# Side-chain replacements in a minibinder against a Micrococcales nucleotidyl transferase domain

The starting design was a 63-residue minibinder, modelled against a polymerase nucleotidyl transferase domain-containing protein from Micrococcales.

Target sequence: MPRLAKLRANRARIHTIASGHGASNVRFFGSVARGDDGPGSDVDLLVDLDVHTRGLLPLAAMSDELSVLLDERVDVVASGALAREVLTSALSEAVPL

Starting design: MIEIPFQLLGRIFEFPSDDEDELIEKVKERFKKEKENGEFPKLFSEDILDIAIEDVKKEFKKR

The two are predicted to dock like this:
Amino acid sequence: MPRLAKLRANRARIHTIASGHGASNVRFFGSVARGDDGPGSDVDLLVDLDVHTRGLLPLAAMSDELSVLLDERVDVVASGALAREVLTSALSEAVPL
Amino acid sequence: MIEIPFQLLGRIFEFPSDDEDELIEKVKERFKKEKENGEFPKLFSEDILDIAIEDVKKEFKKR
């Protein structure tokens, strides 16, 4: 199953997992959003999470839980944890899930 | 075009330890190694290491 199709089929579960960790505004970016993902590509997710209050561990936990759920290599990053230039680039291609 | 390395943030916390000071030092060592890669300082905010250290401290308070 294509990675985009996995994301769409699991939308509700992904949002439930994210909100359970205090995250919101789930988006995907990177190769899946561009439509150029290959067999070795990661699934890159961007969330809103107050990392100064909640720390970084929720991001690691979400990455692990979603990797299991989707049977894919999933990276969850928070907008507040990215350098400005990286955030701007990620937002330019990010697609709401 | 942006590429986020697989589980980059998760890799900071890969070192299970029962000793808070040991885990903090392993986190610092991992951050230093990722910084030498040249990608890590460009990918994350400047305070990410401080946030990671506070995470470790909070987790040990829960135990």

The binder rested mainly on its second helix. Its I48, I51 and E59 lay along a largely nonpolar surface that included target V51, L56, L57 and A81, while its D55 hydrogen-bonded to the backbone of target L56 and L57. Near the start of this helix, binder L43 and S45 made main-chain hydrogen bonds with target A83 and A81, respectively.

Nothing was measured in a laboratory: all structures and outcomes were computed predictions. Each variant was made from the best design so far and compared with it.

## The loops and the second helix

Variant 1 combined E3S in the first strand with L43F in the loop before the second helix, and the pair was predicted to be harmless, ranking about the same. Serine gave up a marginal contact with target R34. Phenylalanine kept the main-chain bond to target A83 and reached target V86, but with no net gain, neither replacement was kept.

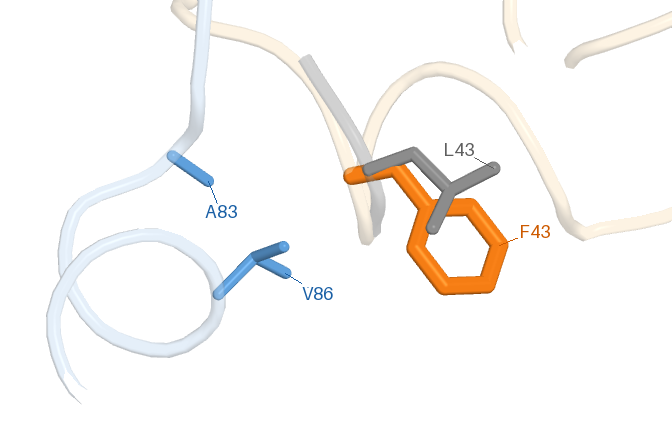
L43F is shown with the old side chain in gray, the new one in orange, and target A83 and V86 in blue. Throughout, dashed lines are the polar contacts of just the one model drawn; the text counts only contacts that most of the models share.

Variant 2 paired L43F with L9G, in the loop after the first strand, and ranked better. Binder F43 again met target V86, and glycine lay just within reach of target D75, whereas leucine had made no lasting contact. The binder shifted: its I4, P5 and Q7 engaged target L57, A60 and S63, while its F13 and F44 lost their packing against target L57 and L82. Glycine's flexibility may have let the strand settle onto the target, although L9G was not tested alone. Both replacements were carried forward.

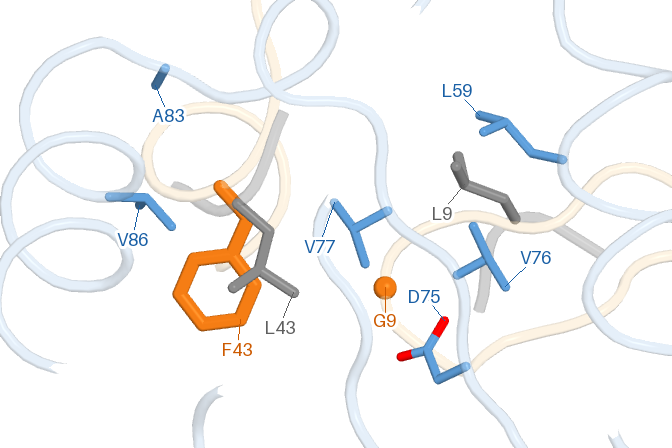
L43F and L9G are shown with target residues including D75, V76, A83 and V86.

Variant 3, with S45F and D55Y in the second helix, ranked far worse and was discarded. The binder could not be placed reliably, so its new contacts were unknown. Serine had sat against the backbone of target A81, and aspartate had bonded to that of target L56 and L57. Aromatic rings plausibly fitted poorly at one or both of these close approaches.

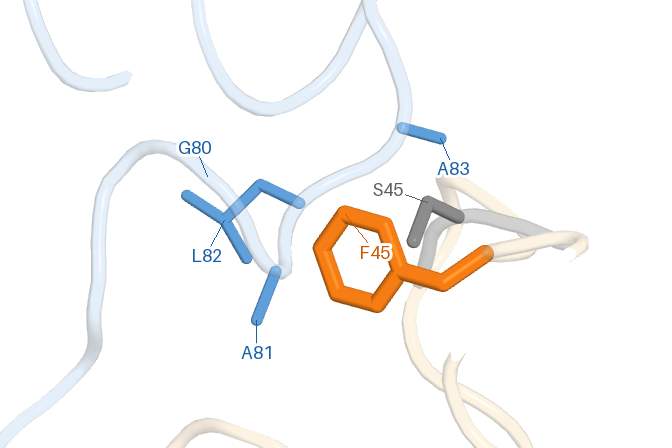
S45F is overlaid on the earlier design's pose, beside target G80, A81, L82 and A83.

Variant 4 placed S45D and E59K in the same helix, and predicted binding was much weaker. No trustworthy arrangement emerged to show what became of the serine's main-chain bond to target A81 or the glutamate's contact with target L57. Either change of charge could have been responsible, and both were dropped.

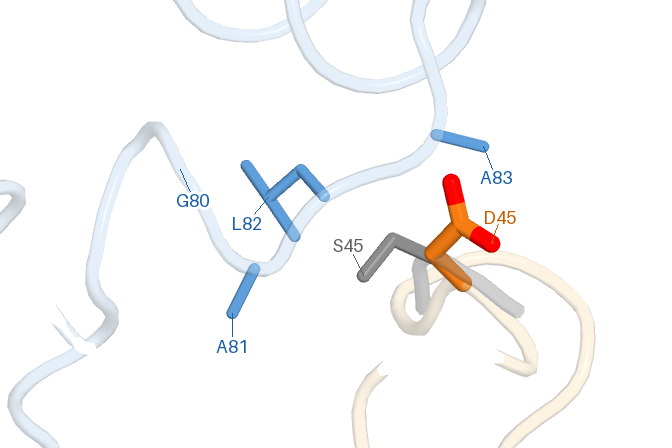
S45D is shown near target G80 through A83.

## The first strand and the target's exposed backbone

Variant 5 introduced P5K in the first strand and F44K in the loop before the second helix, and was predicted to bind more tightly. Like proline, binder K5 lay against target A60, but it added a salt bridge to target D64. Where phenylalanine had only grazed the surface, binder K44 hydrogen-bonded to the backbone of target G80 and A81 and rested on target L82. Lysine's long hydrocarbon stem and charged tip probably suited these partly polar sites. Meanwhile, binder Q7 traded its earlier hydrogen bonds for one to the backbone of target V74, and the bond to target A83 passed from binder F43 to K42. Both lysines were retained.

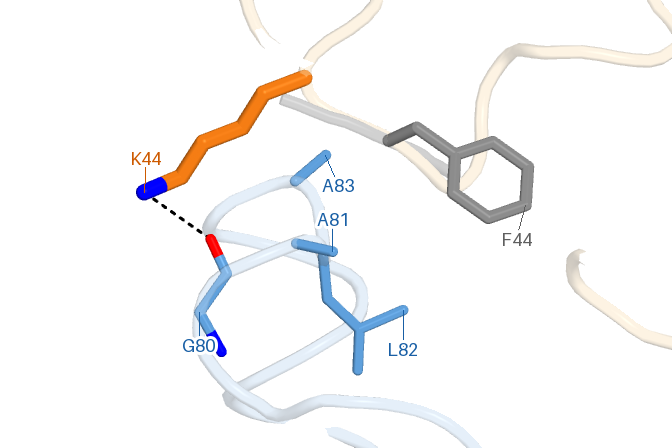
F44K is shown with target G80, A81, L82 and A83.

In variant 6, the loop replacements G9S and G10N were together predicted to be harmful. Both positions kept their relation to target D75, a glancing contact and a backbone hydrogen bond respectively, although binder K44 lost its packing against target L82. The local contacts did not explain the result; the turn may favor backbone angles that glycine adopts most easily. The glycines stayed.

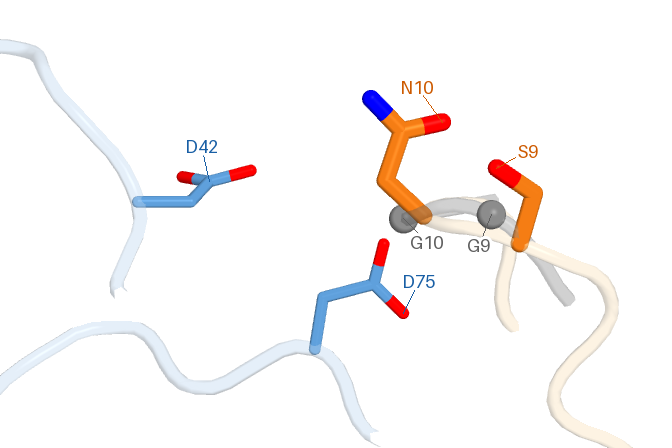
G9S and G10N are shown beside target D42 and D75.

Variant 7 carried Q7T in the first strand along with K44L, and ranked worse. Threonine still met target A60 but lacked the bond to target V74, presumably because it was too short. Leucine, which has no polar tip, lost the bonds to target G80 and A81, and binder F43 took over the contacts with target A83 and V86 from binder K42. Either site could have accounted for the decline, and neither change was kept.

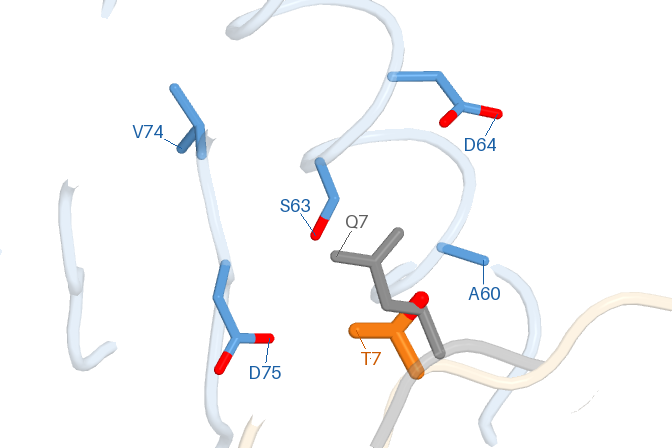
Q7T is shown among target A60, S63, D64, V74 and D75.

## Packing along the second helix and first strand

Variant 8 combined the loop replacement P41D with D47L and K58R in the second helix, and predicted binding was much stronger. Binder L47 lay against target H52, which the aspartate had by then only brushed. Position 41 remained peripheral, arginine lost lysine's hydrogen bond to the backbone of target T53, and binder I51 no longer packed against target H52. Covering the histidine ring with a nonpolar side chain was a plausible source of the gain, but the effects were not separated. All three replacements were carried forward.

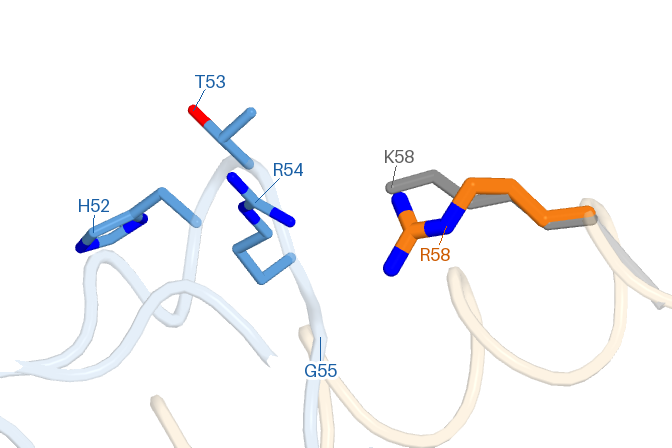
K58R is shown with target H52, T53, R54 and G55.

Variant 9, with Q7N in the strand and I48V in the helix, ranked far worse. Each replacement removed one carbon. Asparagine bonded to target S63 instead of the backbone of target V74, and valine only skimmed target L56 and A81, against which isoleucine had packed. Reach seemed to matter at one or both positions, and the variant was set aside.

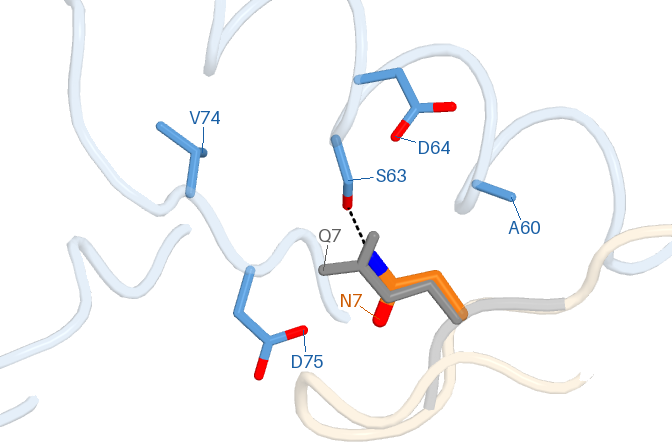
Q7N is shown with nearby target residues, including A60, S63 and V74.

Variant 10 made I4V in the strand and I51L and I53V in the helix, a set predicted to be helpful. Binder V4 sat more snugly against target L57 than isoleucine had. Binder L51 kept target V51 and L56 but lost target G55, and binder position 53 had no stable contact before or after. Binder I48 also lost its packing against target A81. A subtly improved nonpolar fit was possible, though the contacts gave no clear explanation. This became the best design so far.

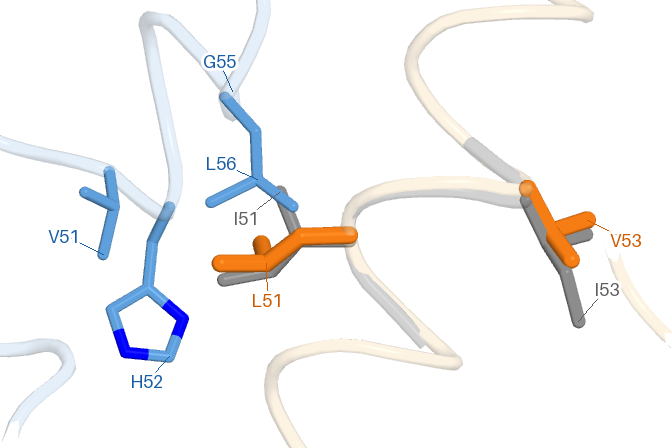
I51L and I53V are shown with target V51, H52, G55 and L56.

Variant 11 repeated Q7N and I48V on this new background and was predicted to bind more weakly. Glutamine had been bonding to both target V74 and D75, whereas asparagine kept only the contact with target A60. Valine again fell short of packing against target L56. Elsewhere, binder G10 lost its bond to target D75, while binder K5 gained contact with target A60. The penalty was milder than before but again suggested a need for length, and the pair was dropped.

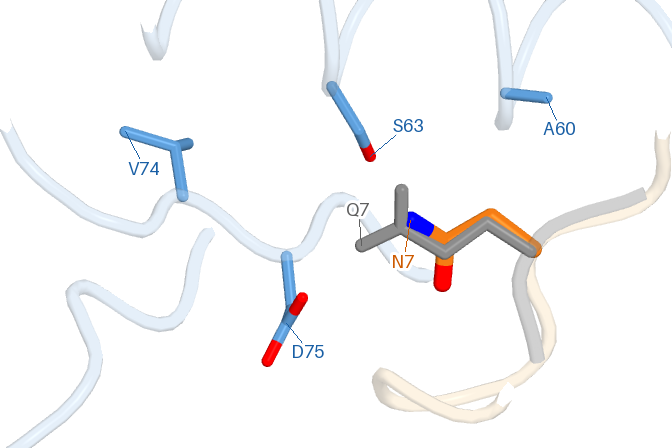
Q7N is shown beside target A60, S63, V74 and D75.

## The periphery

Variant 12 carried P16S in the second strand and R63Q at the binder's C-terminus, and ranked better. Neither position made a persistent contact with the target in either form. The only gain was packing between binder K5 and target A60, a contact that came and went among variants, so the improvement remained unexplained. Both replacements were kept.

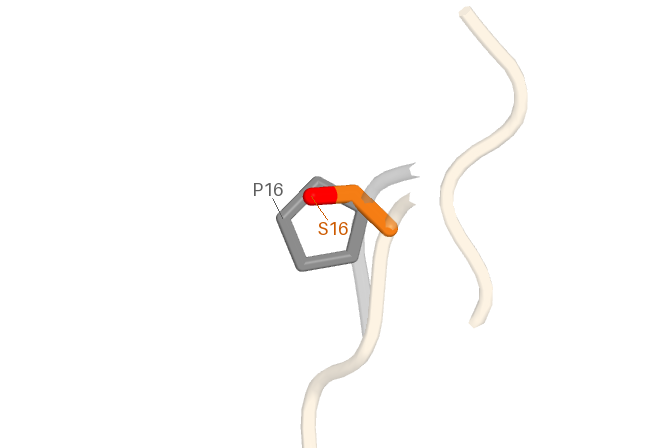
P16S is shown with no target residue close enough to be drawn.

## Polar contacts and their nonpolar neighbors

Variant 13 combined K5R and F6I in the first strand with D55N in the helix, and was predicted to be very harmful. It yielded no dependable bound structure and was discarded. Previously, binder K5 had paired with target D64, while binder F6 and D55 had both engaged target L56 and L57. A negatively charged aspartate suits the free backbone NH groups at the start of a helix, and neutral asparagine may have served less well. Loss of the aromatic ring or the change to arginine could also have contributed.

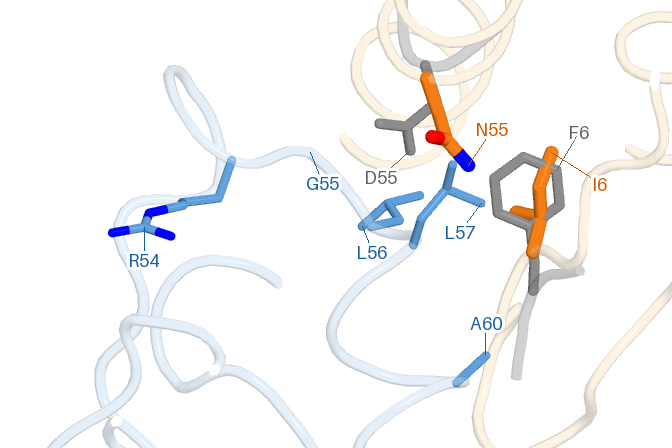
D55N and F6I are overlaid on the earlier design's pose, near target G55, L56, L57 and A60.

With K5L and F43I, variant 14 ranked far worse. Leucine could not form the salt bridge to target D64 and made only faint contact with target L57 and A60. Isoleucine lost the packing that phenylalanine had made against target L82. The missing charge, the smaller loop side chain or both probably accounted for the decline, and neither replacement was kept.

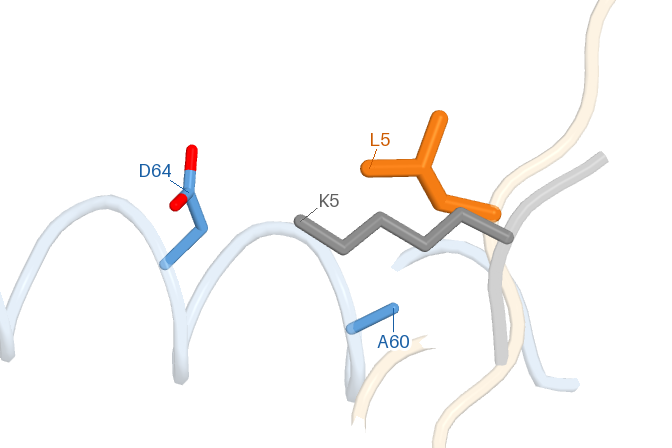
K5L is shown beside target A60 and D64.

Variant 15 made F43V and K44L in the loop and L47F in the helix, and predicted binding was weaker. Valine made a main-chain bond to target A83 but left target L82, and binder K42 lost its hold on target A83 and V86. Binder L44 again lacked the bonds to target G80 and A81, and binder F47, despite its size, did not maintain contact with target H52. Nonpolar character alone thus appeared insufficient in this region, and the variant was dropped.

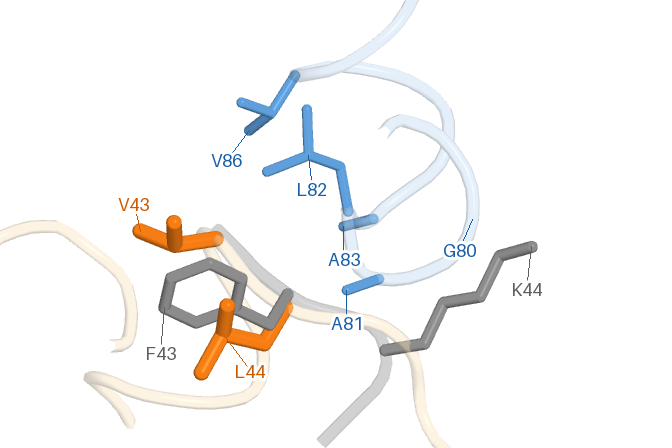
K44L and F43V are shown with target G80 through A83 and V86.

Variant 16, with Q7N and D55E, was predicted to bind far more weakly. Asparagine once more lost the bonds to target V74 and D75. Glutamate preserved the charge and still touched target L57, but no longer bonded to the backbone of target L56 and L57, suggesting that its extra carbon misplaced the carboxylate. Binder V4, K5 and E59 also lost packing contacts. The best design so far was unchanged.

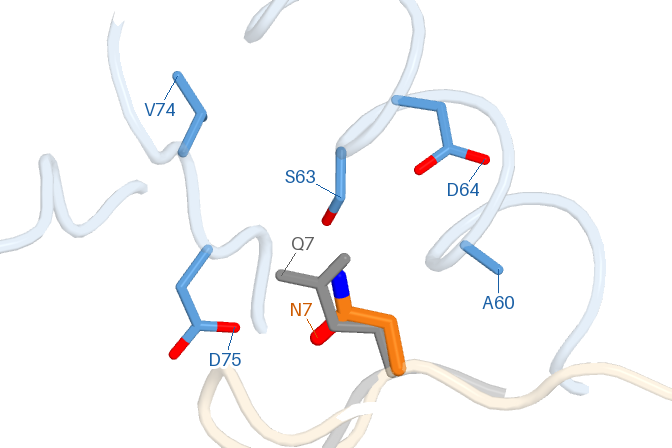
Q7N is shown in the vicinity of target A60, S63, D64, V74 and D75.

Variant 17 paired K5A with G9V and ranked far worse. Alanine removed the salt bridge to target D64 and scarcely reached target A60. Valine, like glycine, only grazed target D75, but its branched side chain may have strained the turn. The two effects could not be separated, and neither replacement was kept.

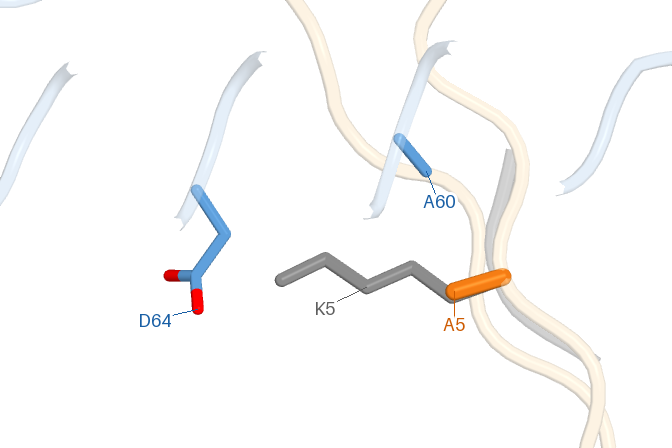
K5A is shown with target A60 and D64.

## The interface as a whole

The best design overall was variant 12, which ranked far better than the start and had a confidently predicted interface. It carried I4V, P5K, L9G, P16S, P41D, L43F, F44K, D47L, I51L, I53V, K58R and R63Q.

Final design: MIEVKFQLGGRIFEFSSDDEDELIEKVKERFKKEKENGEFDKFKSELILDLAVEDVKREFKKQ

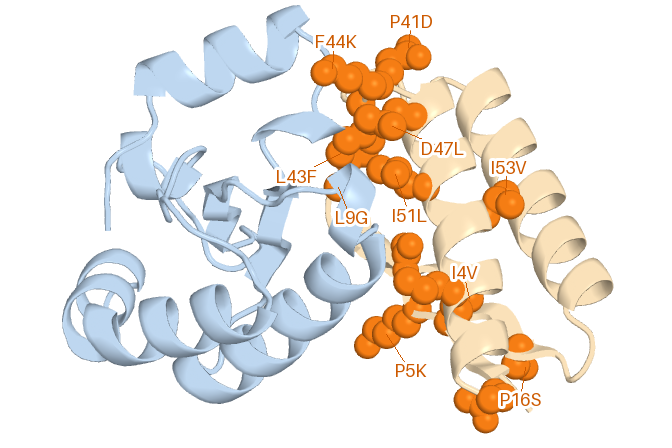
The final complex is shown with the target in pale blue, the binder in pale orange and the side chains that differ from the start as orange spheres.

Because replacements were made in groups, preferences at single positions remained inferences. The predictions favored a binder that covered target V51, H52, L56 and L57 with well-fitted nonpolar side chains, supplied here by binder V4, F6, L47, I48 and L51, and that set the ring of its F43 against target L82.

Around this packing, they favored polar groups with the appropriate reach. These were an aspartate at binder position 55 for the backbone of target L56 and L57, a glutamine at 7 for target V74 and D75, a lysine at 5 for target D64, and a lysine at 44 for the backbone around target G80 and A81. Glycines at binder positions 9 and 10 and a small serine at 45 completed the preferred pattern.

The changes to avoid were those found in variants with weaker predicted binding: shortening binder residue 7 or 48, altering the length or charge of 55, and exchanging lysine at 5 or 44 for a nonpolar residue. The predictions likewise disfavored variants with a smaller branched side chain at binder position 6 or 43, a ring at 47, bulk or charge at 45, or side chains added to the glycine turn.